Interviewer: The target is a nonstructural protein from Microviridae sp., possibly a single domain of it: MKNVYVIRDEVSGECGDFFCLPSDAVLSRSLASTVAMVDDVEILARMRDSVVYQIAVTGESDSGLPYIEMLPAPRLAFRVSNSFSLSKEAKSDA

The starting binder is an 80-residue minibinder: SSELLKDYEKLKAVIFPMPGGEYQIIALFRKFDEKEGKELYKLVRDKYSKDYNLKKITIYNYEDIEGIKVKSFVDNLRNN

Structure prediction before any mutation:
Amino acid sequence: MKNVYVIRDEVSGECGDFFCLPSDAVLSRSLASTVAMVDDVEILARMRDSVVYQIAVTGESDSGLPYIEMLPAPRLAFRVSNSFSLSKEAKSDA
Amino acid sequence: SSELLKDYEKLKAVIFPMPGGEYQIIALFRKFDEKEGKELYKLVRDKYSKDYNLKKITIYNYEDIEGIKVKSFVDNLRNN
């Protein structure tokens, strides 16, 4: 079972492409790795303004049929800036 | 087409507000080609434009849903 996410720039209201990943933690870890590699302050600022929403769940039924179910409303999963803190913690431990 | 209209009842959508009283629609649908995609866009637009001032409609094929690399997200920010 996987979650379908979008990342919304909360200043512009724009959503990008969506992600299909097993959990919030997996996406947060990927974002933390990416943040560590970005050195453009404008891009980091726009990432800081962004929020991750879960919009659906995908998987297979017990009979093996694939399914997708939209949530009744988008679930605010976490702010992209939370991944900045994870990146800082990793660097400080080195 | 009549097959598209029958399947259209299965379309799932979420609505996001945007600044200035506008809205974005994100919808998921079964696999469709470019011709069906144009018709589907009109159907979604006509359905939601009655209640919402729409700025953007995005319709994804849920059969092609896969993990998108976070680098693509960053690249999109650079291009906008």

Where do they meet?

Designer: Every structure and effect here comes from a computer prediction, not a measurement. The binder's first two strands cover target Cys15, Ile55 and Met70, with binder Phe16 among the side chains there. Binder Tyr60 and Ile65 meet target Phe18. The binder's second helix sets Val70, Phe73, Val74 and Leu77 against a greasy patch including target Phe19, Leu31, Ile43 and Met47.

Interviewer: What does Pro19Asn + Gln24Glu do to the binder?

Designer: Predicted binding is weaker, so the start remains the baseline. Pro19 originally rests on target Ser12, and Gln24 hydrogen-bonds to the backbone of target Cys15. Glutamate cannot donate a hydrogen bond as glutamine does, which may matter, but the mutant has no reliable pose to check.

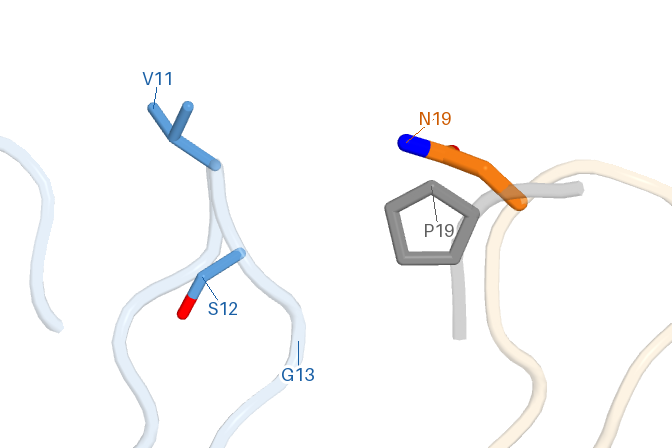
Pro19Asn, overlaid on the earlier pose near target Val11, Ser12 and Gly13, with the old side chain gray, the new one orange and target residues blue. In every panel, a dashed line is a polar contact in that particular model; the text goes by what most predictions agree on, which may be fewer bonds.

Interviewer: And Ile68Gln + Asn76Asp?

Designer: That comes out ahead in the prediction and becomes the baseline. Loop residue 68 gives up its packing on target Asp17 and Phe18. Position 76, in the second helix, goes from grazing target Gly16 to putting a negative charge near target Asp17. Both look unfavorable, so the contacts don't explain the gain.

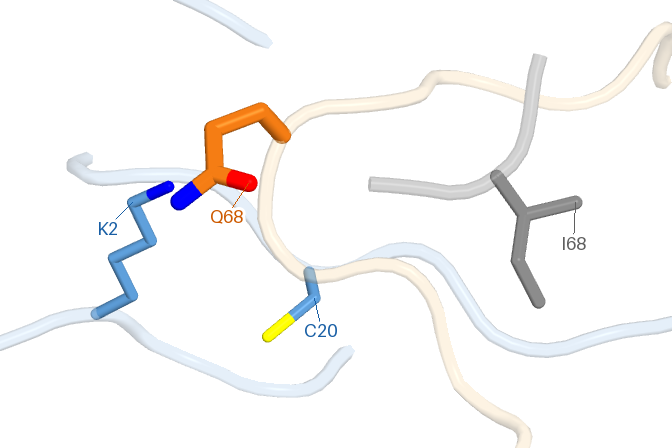
Ile68Gln near target Lys2 and Cys20, with the old binder overlaid on the new pose.

Interviewer: What about Phe16Tyr + Leu77Glu?

Designer: Computed binding goes down, and both are dropped. In the baseline, Phe16 nestles among target Val6, Arg8, Cys15, Tyr53, Ile55 and Pro74, while Leu77 lies against target Ile43, Arg46 and Met47. Burying a hydroxyl or a charge in such surroundings is probably costly, though the mutant's placement is too uncertain to tell.

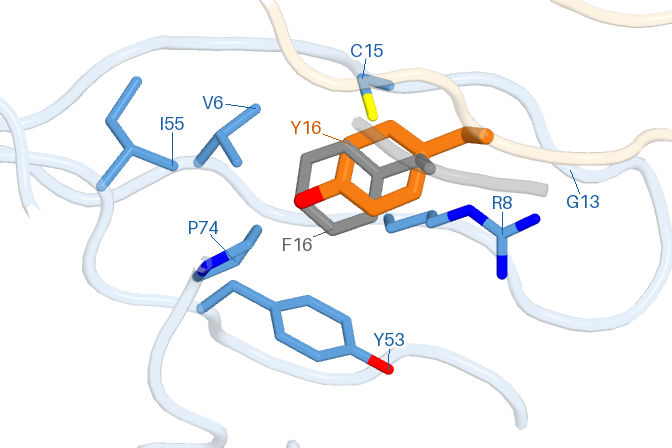
Phe16Tyr with target Arg8, Cys15, Tyr53, Ile55 and their neighbors.

Interviewer: How does Lys71Arg + Leu77Ile fare?

Designer: It ranks worse and is set aside. In the second helix, Arg71 loses the lysine's contact with target Asp17. Ile77 keeps target Ile43, Met47 and the backbone hydrogen bond to Arg46, but no longer packs against that arginine. Side-chain shape may matter here, although either change could be responsible.

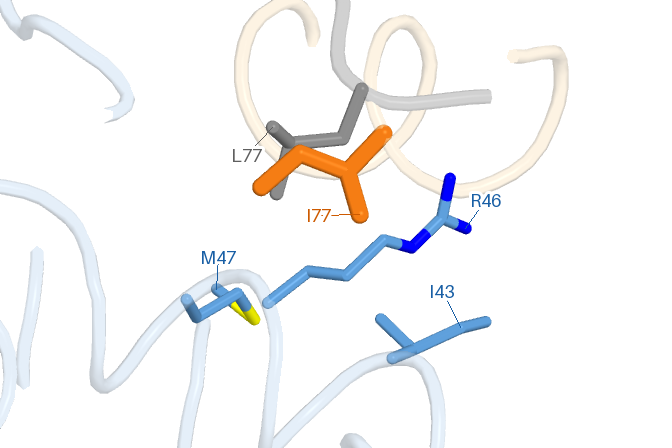
Leu77Ile with target Ile43, Arg46 and Met47.

Interviewer: And Ile26Val + Asn80Phe?

Designer: Predicted affinity falls, so the baseline stays. On the second strand, Ile26 reaches target Cys15 and Phe18, whereas the shorter valine only brushes target Ile55 and Met70. Terminal Phe80 picks up target Glu14, but binder Phe16 loses target Val6. Looser packing along the strands is a plausible cause.

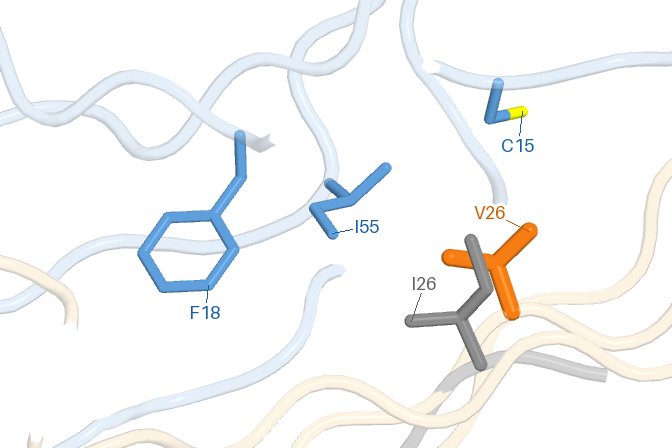
Ile26Val with target Cys15, Phe18 and Ile55.

Interviewer: What happens with Pro19Ile + Tyr48Phe + Lys69Pro?

Designer: Predicted binding is stronger, and all three carry forward. Ile19 still rests on target Ser12 and adds a backbone-to-backbone hydrogen bond with it. Unlike proline, isoleucine has a backbone NH, which may help this strand pair with the target. Position 48 stays off the interface and loop residue Pro69 just grazes target Phe19, but no change is tested alone.

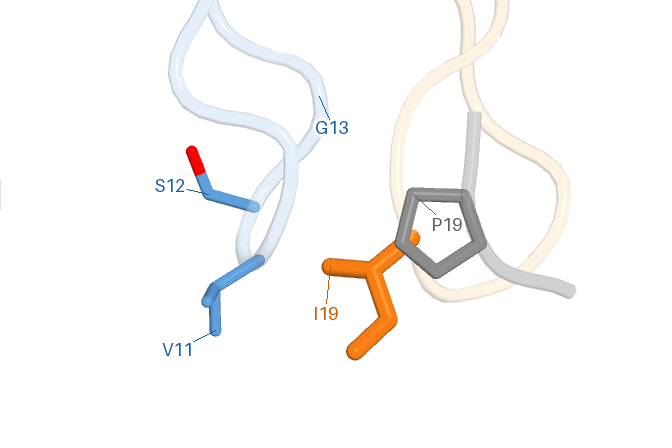
Pro19Ile with target Val11, Ser12 and Gly13.

Interviewer: And Glu66Gln + Asp75Asn?

Designer: Computed binding goes up, making this the baseline. Gln66, in the first helix, gains only a faint touch on target Cys20, and position 75 has no lasting contact either way. Removing two negative charges might ease repulsion from acidic target residues such as Asp17, but direct contacts explain little.

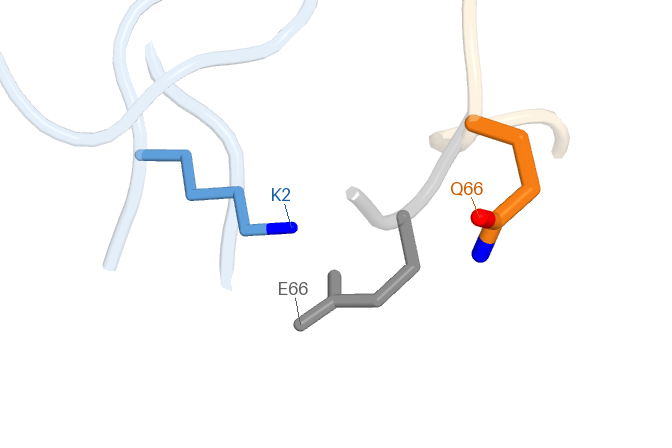
Glu66Gln near target Lys2.

Interviewer: What comes of Glu36Lys + Lys71Met?

Designer: The mutant comes out behind in the prediction and is discarded. Loop position 36 stays clear of the target. Met71 packs against target Thr34 and Met37, where lysine only skims Thr34, while binder Ile26 loses target Val6. Added contact evidently doesn't guarantee a gain, and the cause is unclear.

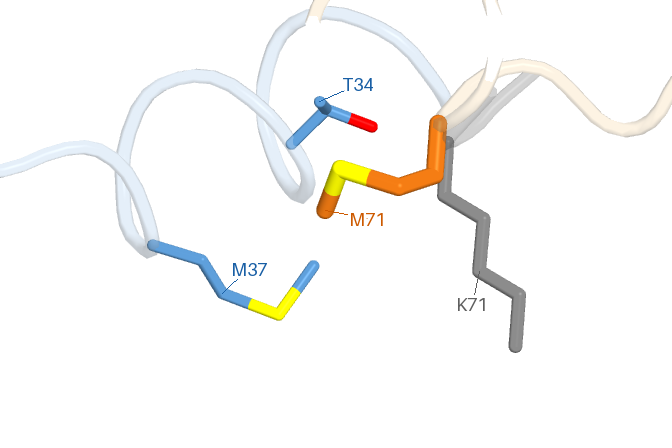
Lys71Met with target Thr34 and Met37.

Interviewer: How about Lys55Leu + Asn61Ser?

Designer: Predicted affinity falls steeply, so neither is kept. Both sit on the fourth strand, where the only direct loss is Asn61's light touch on target Ile68. Elsewhere, binder Ile26, Lys56 and Gln68 lose contacts with target Val6, Cys15 and Asp17, respectively. That suggests an indirect shift in how the binder sits.

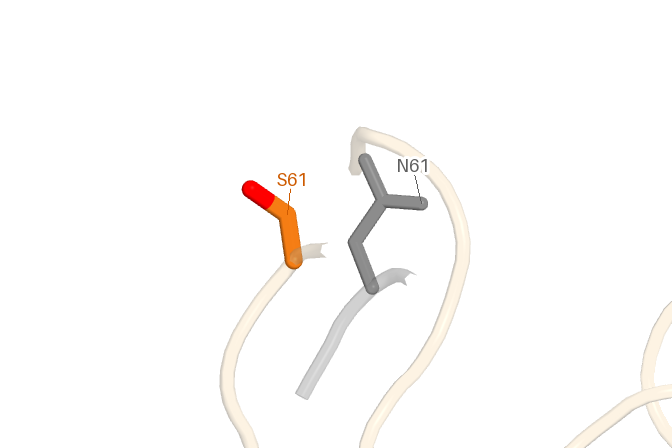
Asn61Ser, with no target residue close enough to draw.

Interviewer: And Glu39Tyr + Tyr52Gly?

Designer: Predicted binding is much stronger, and this becomes the baseline. Neither third-strand position 39 nor loop position 52 holds a target contact, before or after. Yet binder Gln24, Ile26 and Tyr41 gain packing on target Glu14, Phe18 and Tyr67, respectively, while binder Lys56 loses its salt bridge to Glu14. Glycine may relax the loop and let the sheet settle differently, but that is conjecture.

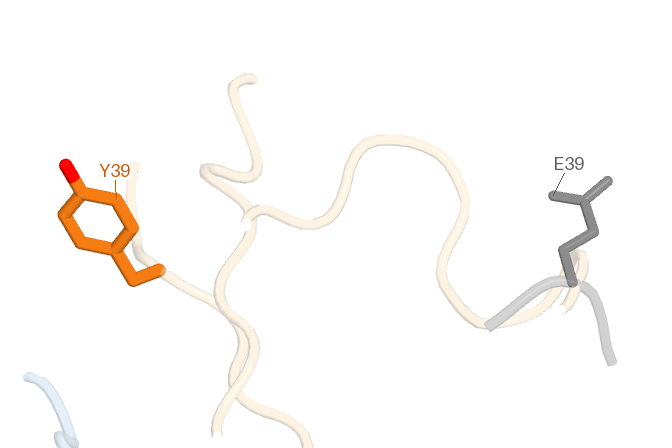
Glu39Tyr, with the old binder overlaid on the new pose and no target residue close enough to draw.

Interviewer: What does Ile65Met + Asn80Ser do?

Designer: It ranks about the same, so the baseline stands. In the first helix, methionine covers target Phe18 as isoleucine does. Ser80 trades packing on target Glu14 for a hydrogen bond to target Arg46, apparently an even exchange.

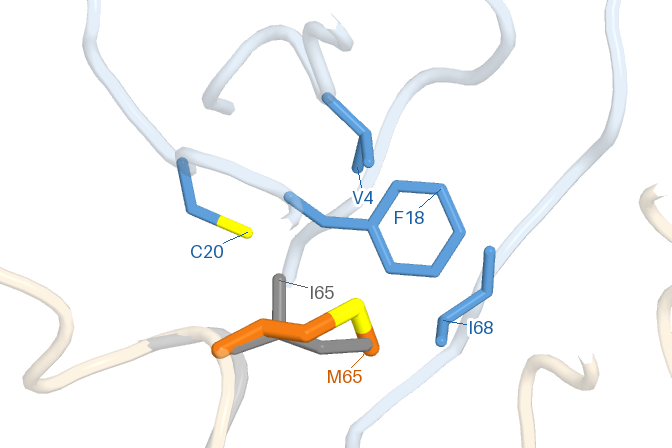
Ile65Met with target Val4, Phe18, Cys20 and Ile68.

Interviewer: And Lys12Arg + Val14Ala + Lys38Arg?

Designer: Computed binding hardly moves, and they aren't adopted. On the first strand, Arg12 keeps target Met70 and adds Pro72, while the smaller Ala14 keeps target Pro74 but loses Met70. On the third strand, Arg38 leans more firmly on target Leu65. Small gains and losses may cancel.

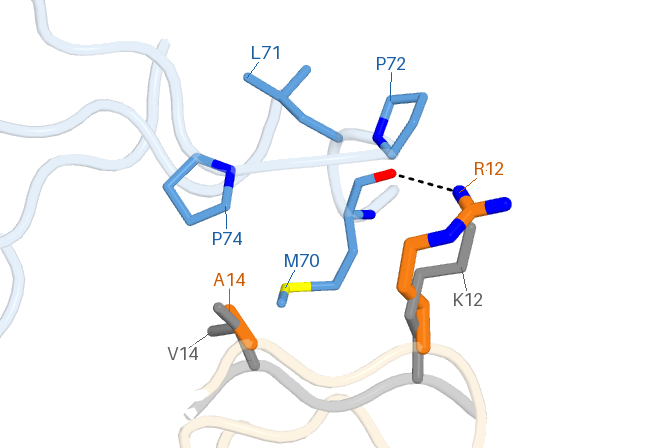
Lys12Arg and Val14Ala with target Met70, Leu71, Pro72 and Pro74.

Interviewer: What about Lys12Ala + Ile65Val?

Designer: Predicted affinity is essentially unchanged, as is the baseline. Even alanine at 12 touches target Met70, so the long, charged side chain seems dispensable. Val65 keeps target Phe18 and adds Val4, suggesting that a smaller hydrophobic residue also fits.

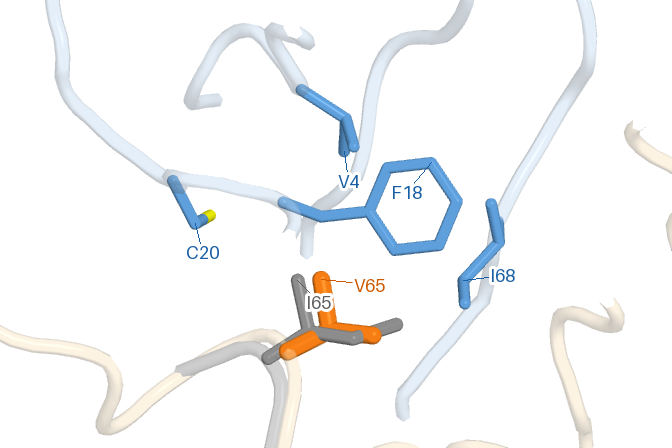
Ile65Val with target Val4, Phe18, Cys20 and Ile68.

Interviewer: How does Arg45Leu + Tyr62Phe compare?

Designer: It comes out level in the prediction and isn't retained. On the third strand, Arg45 has a salt bridge to target Asp17 and a hydrogen bond to the backbone of target Gly16. Leucine gives these up and packs on target Phe18, which may compensate. In the first helix, Phe62 keeps target Ile68 and swaps Pro66 for Thr58.

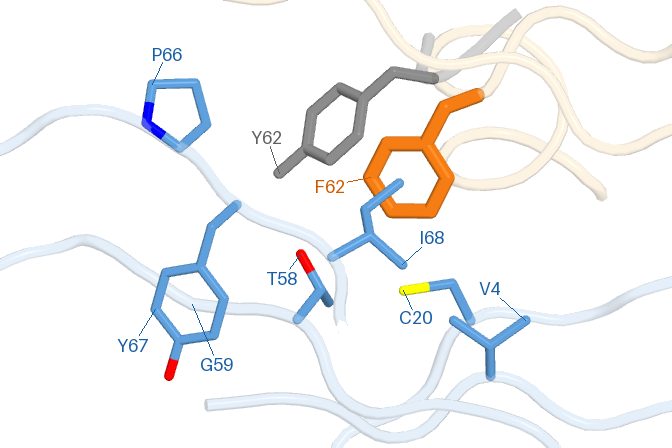
Tyr62Phe with target Thr58, Pro66, Ile68 and their neighbors.

Interviewer: And Tyr62Ile + Ile65Trp?

Designer: Computed binding goes down, so both are rejected. Ile62 only skims target Ile68, where tyrosine packs on it and Pro66. Trp65 loses target Phe18 and just brushes Cys20. Position 62 may need a ring's reach, and tryptophan may be too bulky for 65.

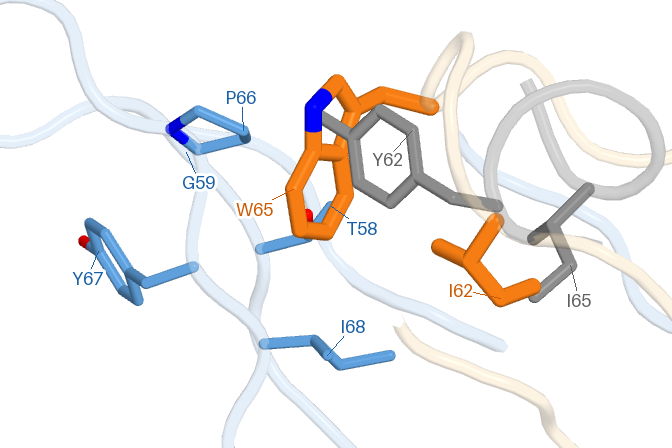
Tyr62Ile and Ile65Trp near target Thr58, Pro66, Tyr67 and Ile68, with the old binder overlaid on the new pose.

Interviewer: What happens with Gln68Arg + Leu77Phe?

Designer: Predicted binding is weaker, and the baseline holds. Gln68 by now hydrogen-bonds to target Asp17, and arginine turns that into a salt bridge. Phe77 keeps all of leucine's partners, while binder Phe73 loses target Val80 and binder Arg45 loses packing on target Gly16. The larger side chains may nudge their neighbors, but the contacts give no clear answer.

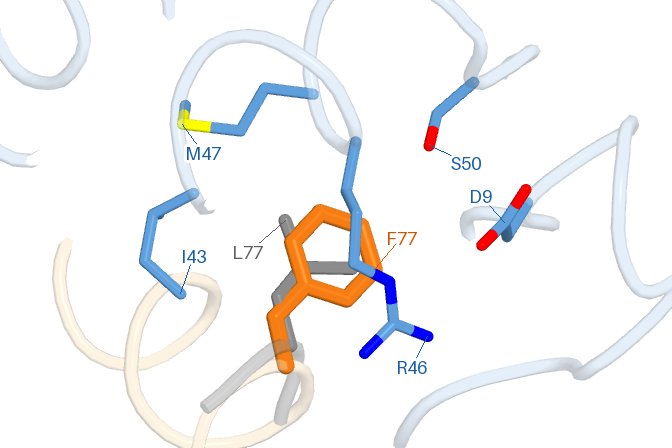
Leu77Phe with target Ile43, Arg46, Met47 and their neighbors.

Interviewer: And Ile26Leu + Leu43Arg + Lys47Arg?

Designer: It ranks far worse, and none is kept. In the baseline sheet, Ile26 touches target Val6, Cys15 and Phe18, Leu43 also meets Phe18, and Lys47 forms a salt bridge with target Glu14. No dependable pose emerges for the mutant. Forcing arginine's charge into the hydrophobic cluster is a plausible but unisolated cause.

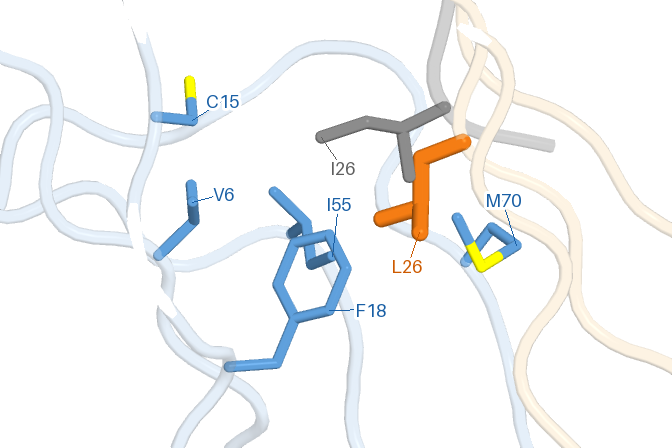
Ile26Leu with target Val6, Cys15, Phe18, Ile55 and Met70.

Interviewer: What about Tyr41Phe + Phe73Tyr?

Designer: Predicted affinity stays about the same, so neither carries forward. Phe41 keeps target Tyr67 and Ile68, so the hydroxyl seems unnecessary there. Tyr73 retains target Ile7, Phe19, Leu31 and Met47, loses Val80 and hydrogen-bonds to Ser50. Having a partner may offset the cost of burying its hydroxyl.

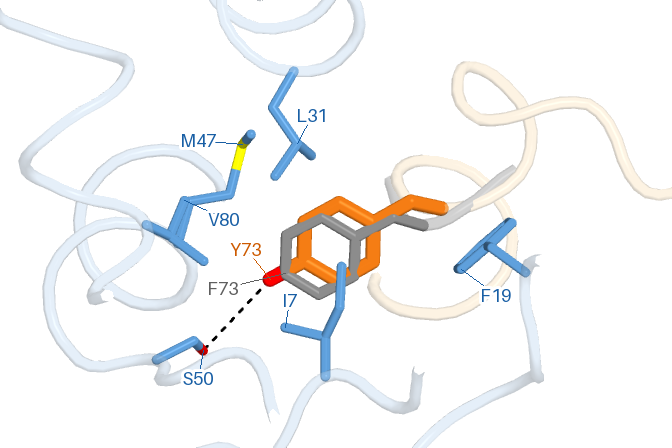
Phe73Tyr with target Ile7, Phe19, Leu31, Met47, Ser50 and Val80.

Interviewer: Which design is best overall?

Designer: The one combining Pro19Ile + Glu39Tyr + Tyr48Phe + Tyr52Gly + Glu66Gln + Ile68Gln + Lys69Pro + Asp75Asn + Asn76Asp. Its predicted binding is far stronger than the start's, with a confidently modelled interface: SSELLKDYEKLKAVIFPMIGGEYQIIALFRKFDEKEGKYLYKLVRDKFSKDGNLKKITIYNYEDIQGQPVKSFVNDLRNN

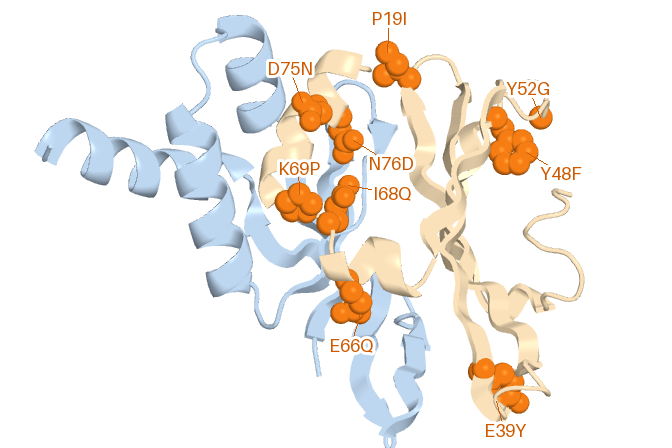
The final complex, with the target pale blue, the binder pale orange and side chains that differ from the start as orange spheres.

Interviewer: So what does this target want from a binder?

Designer: The predictions favor hydrophobic packing from both sheet and helix. Binder Phe16 lies by target Tyr53 and Ile55, and binder Ile26 and Leu43 cover target Phe18. An aromatic ring at 73 and leucine at 77 meet the patch around target Met47. Rings also suit binder positions 41 and 62, and a moderate hydrophobic side chain suits 65, while 12 is permissive.

Along the polar edge, the favored design has a backbone hydrogen bond from binder 19 to target Ser12, binder Gln24 bonding to target Cys15, and Tyr60 and Gln68 bonding to target Asp17. It also has neutral amides at 66 and 75, and Tyr39 and Gly52 away from the interface.

The predictions argue against charges in the hydrophobic patches, great bulk at 65, and replacing Ile26 or Leu77, even with similar residues. Since every mutant combines changes, these preferences remain inferences.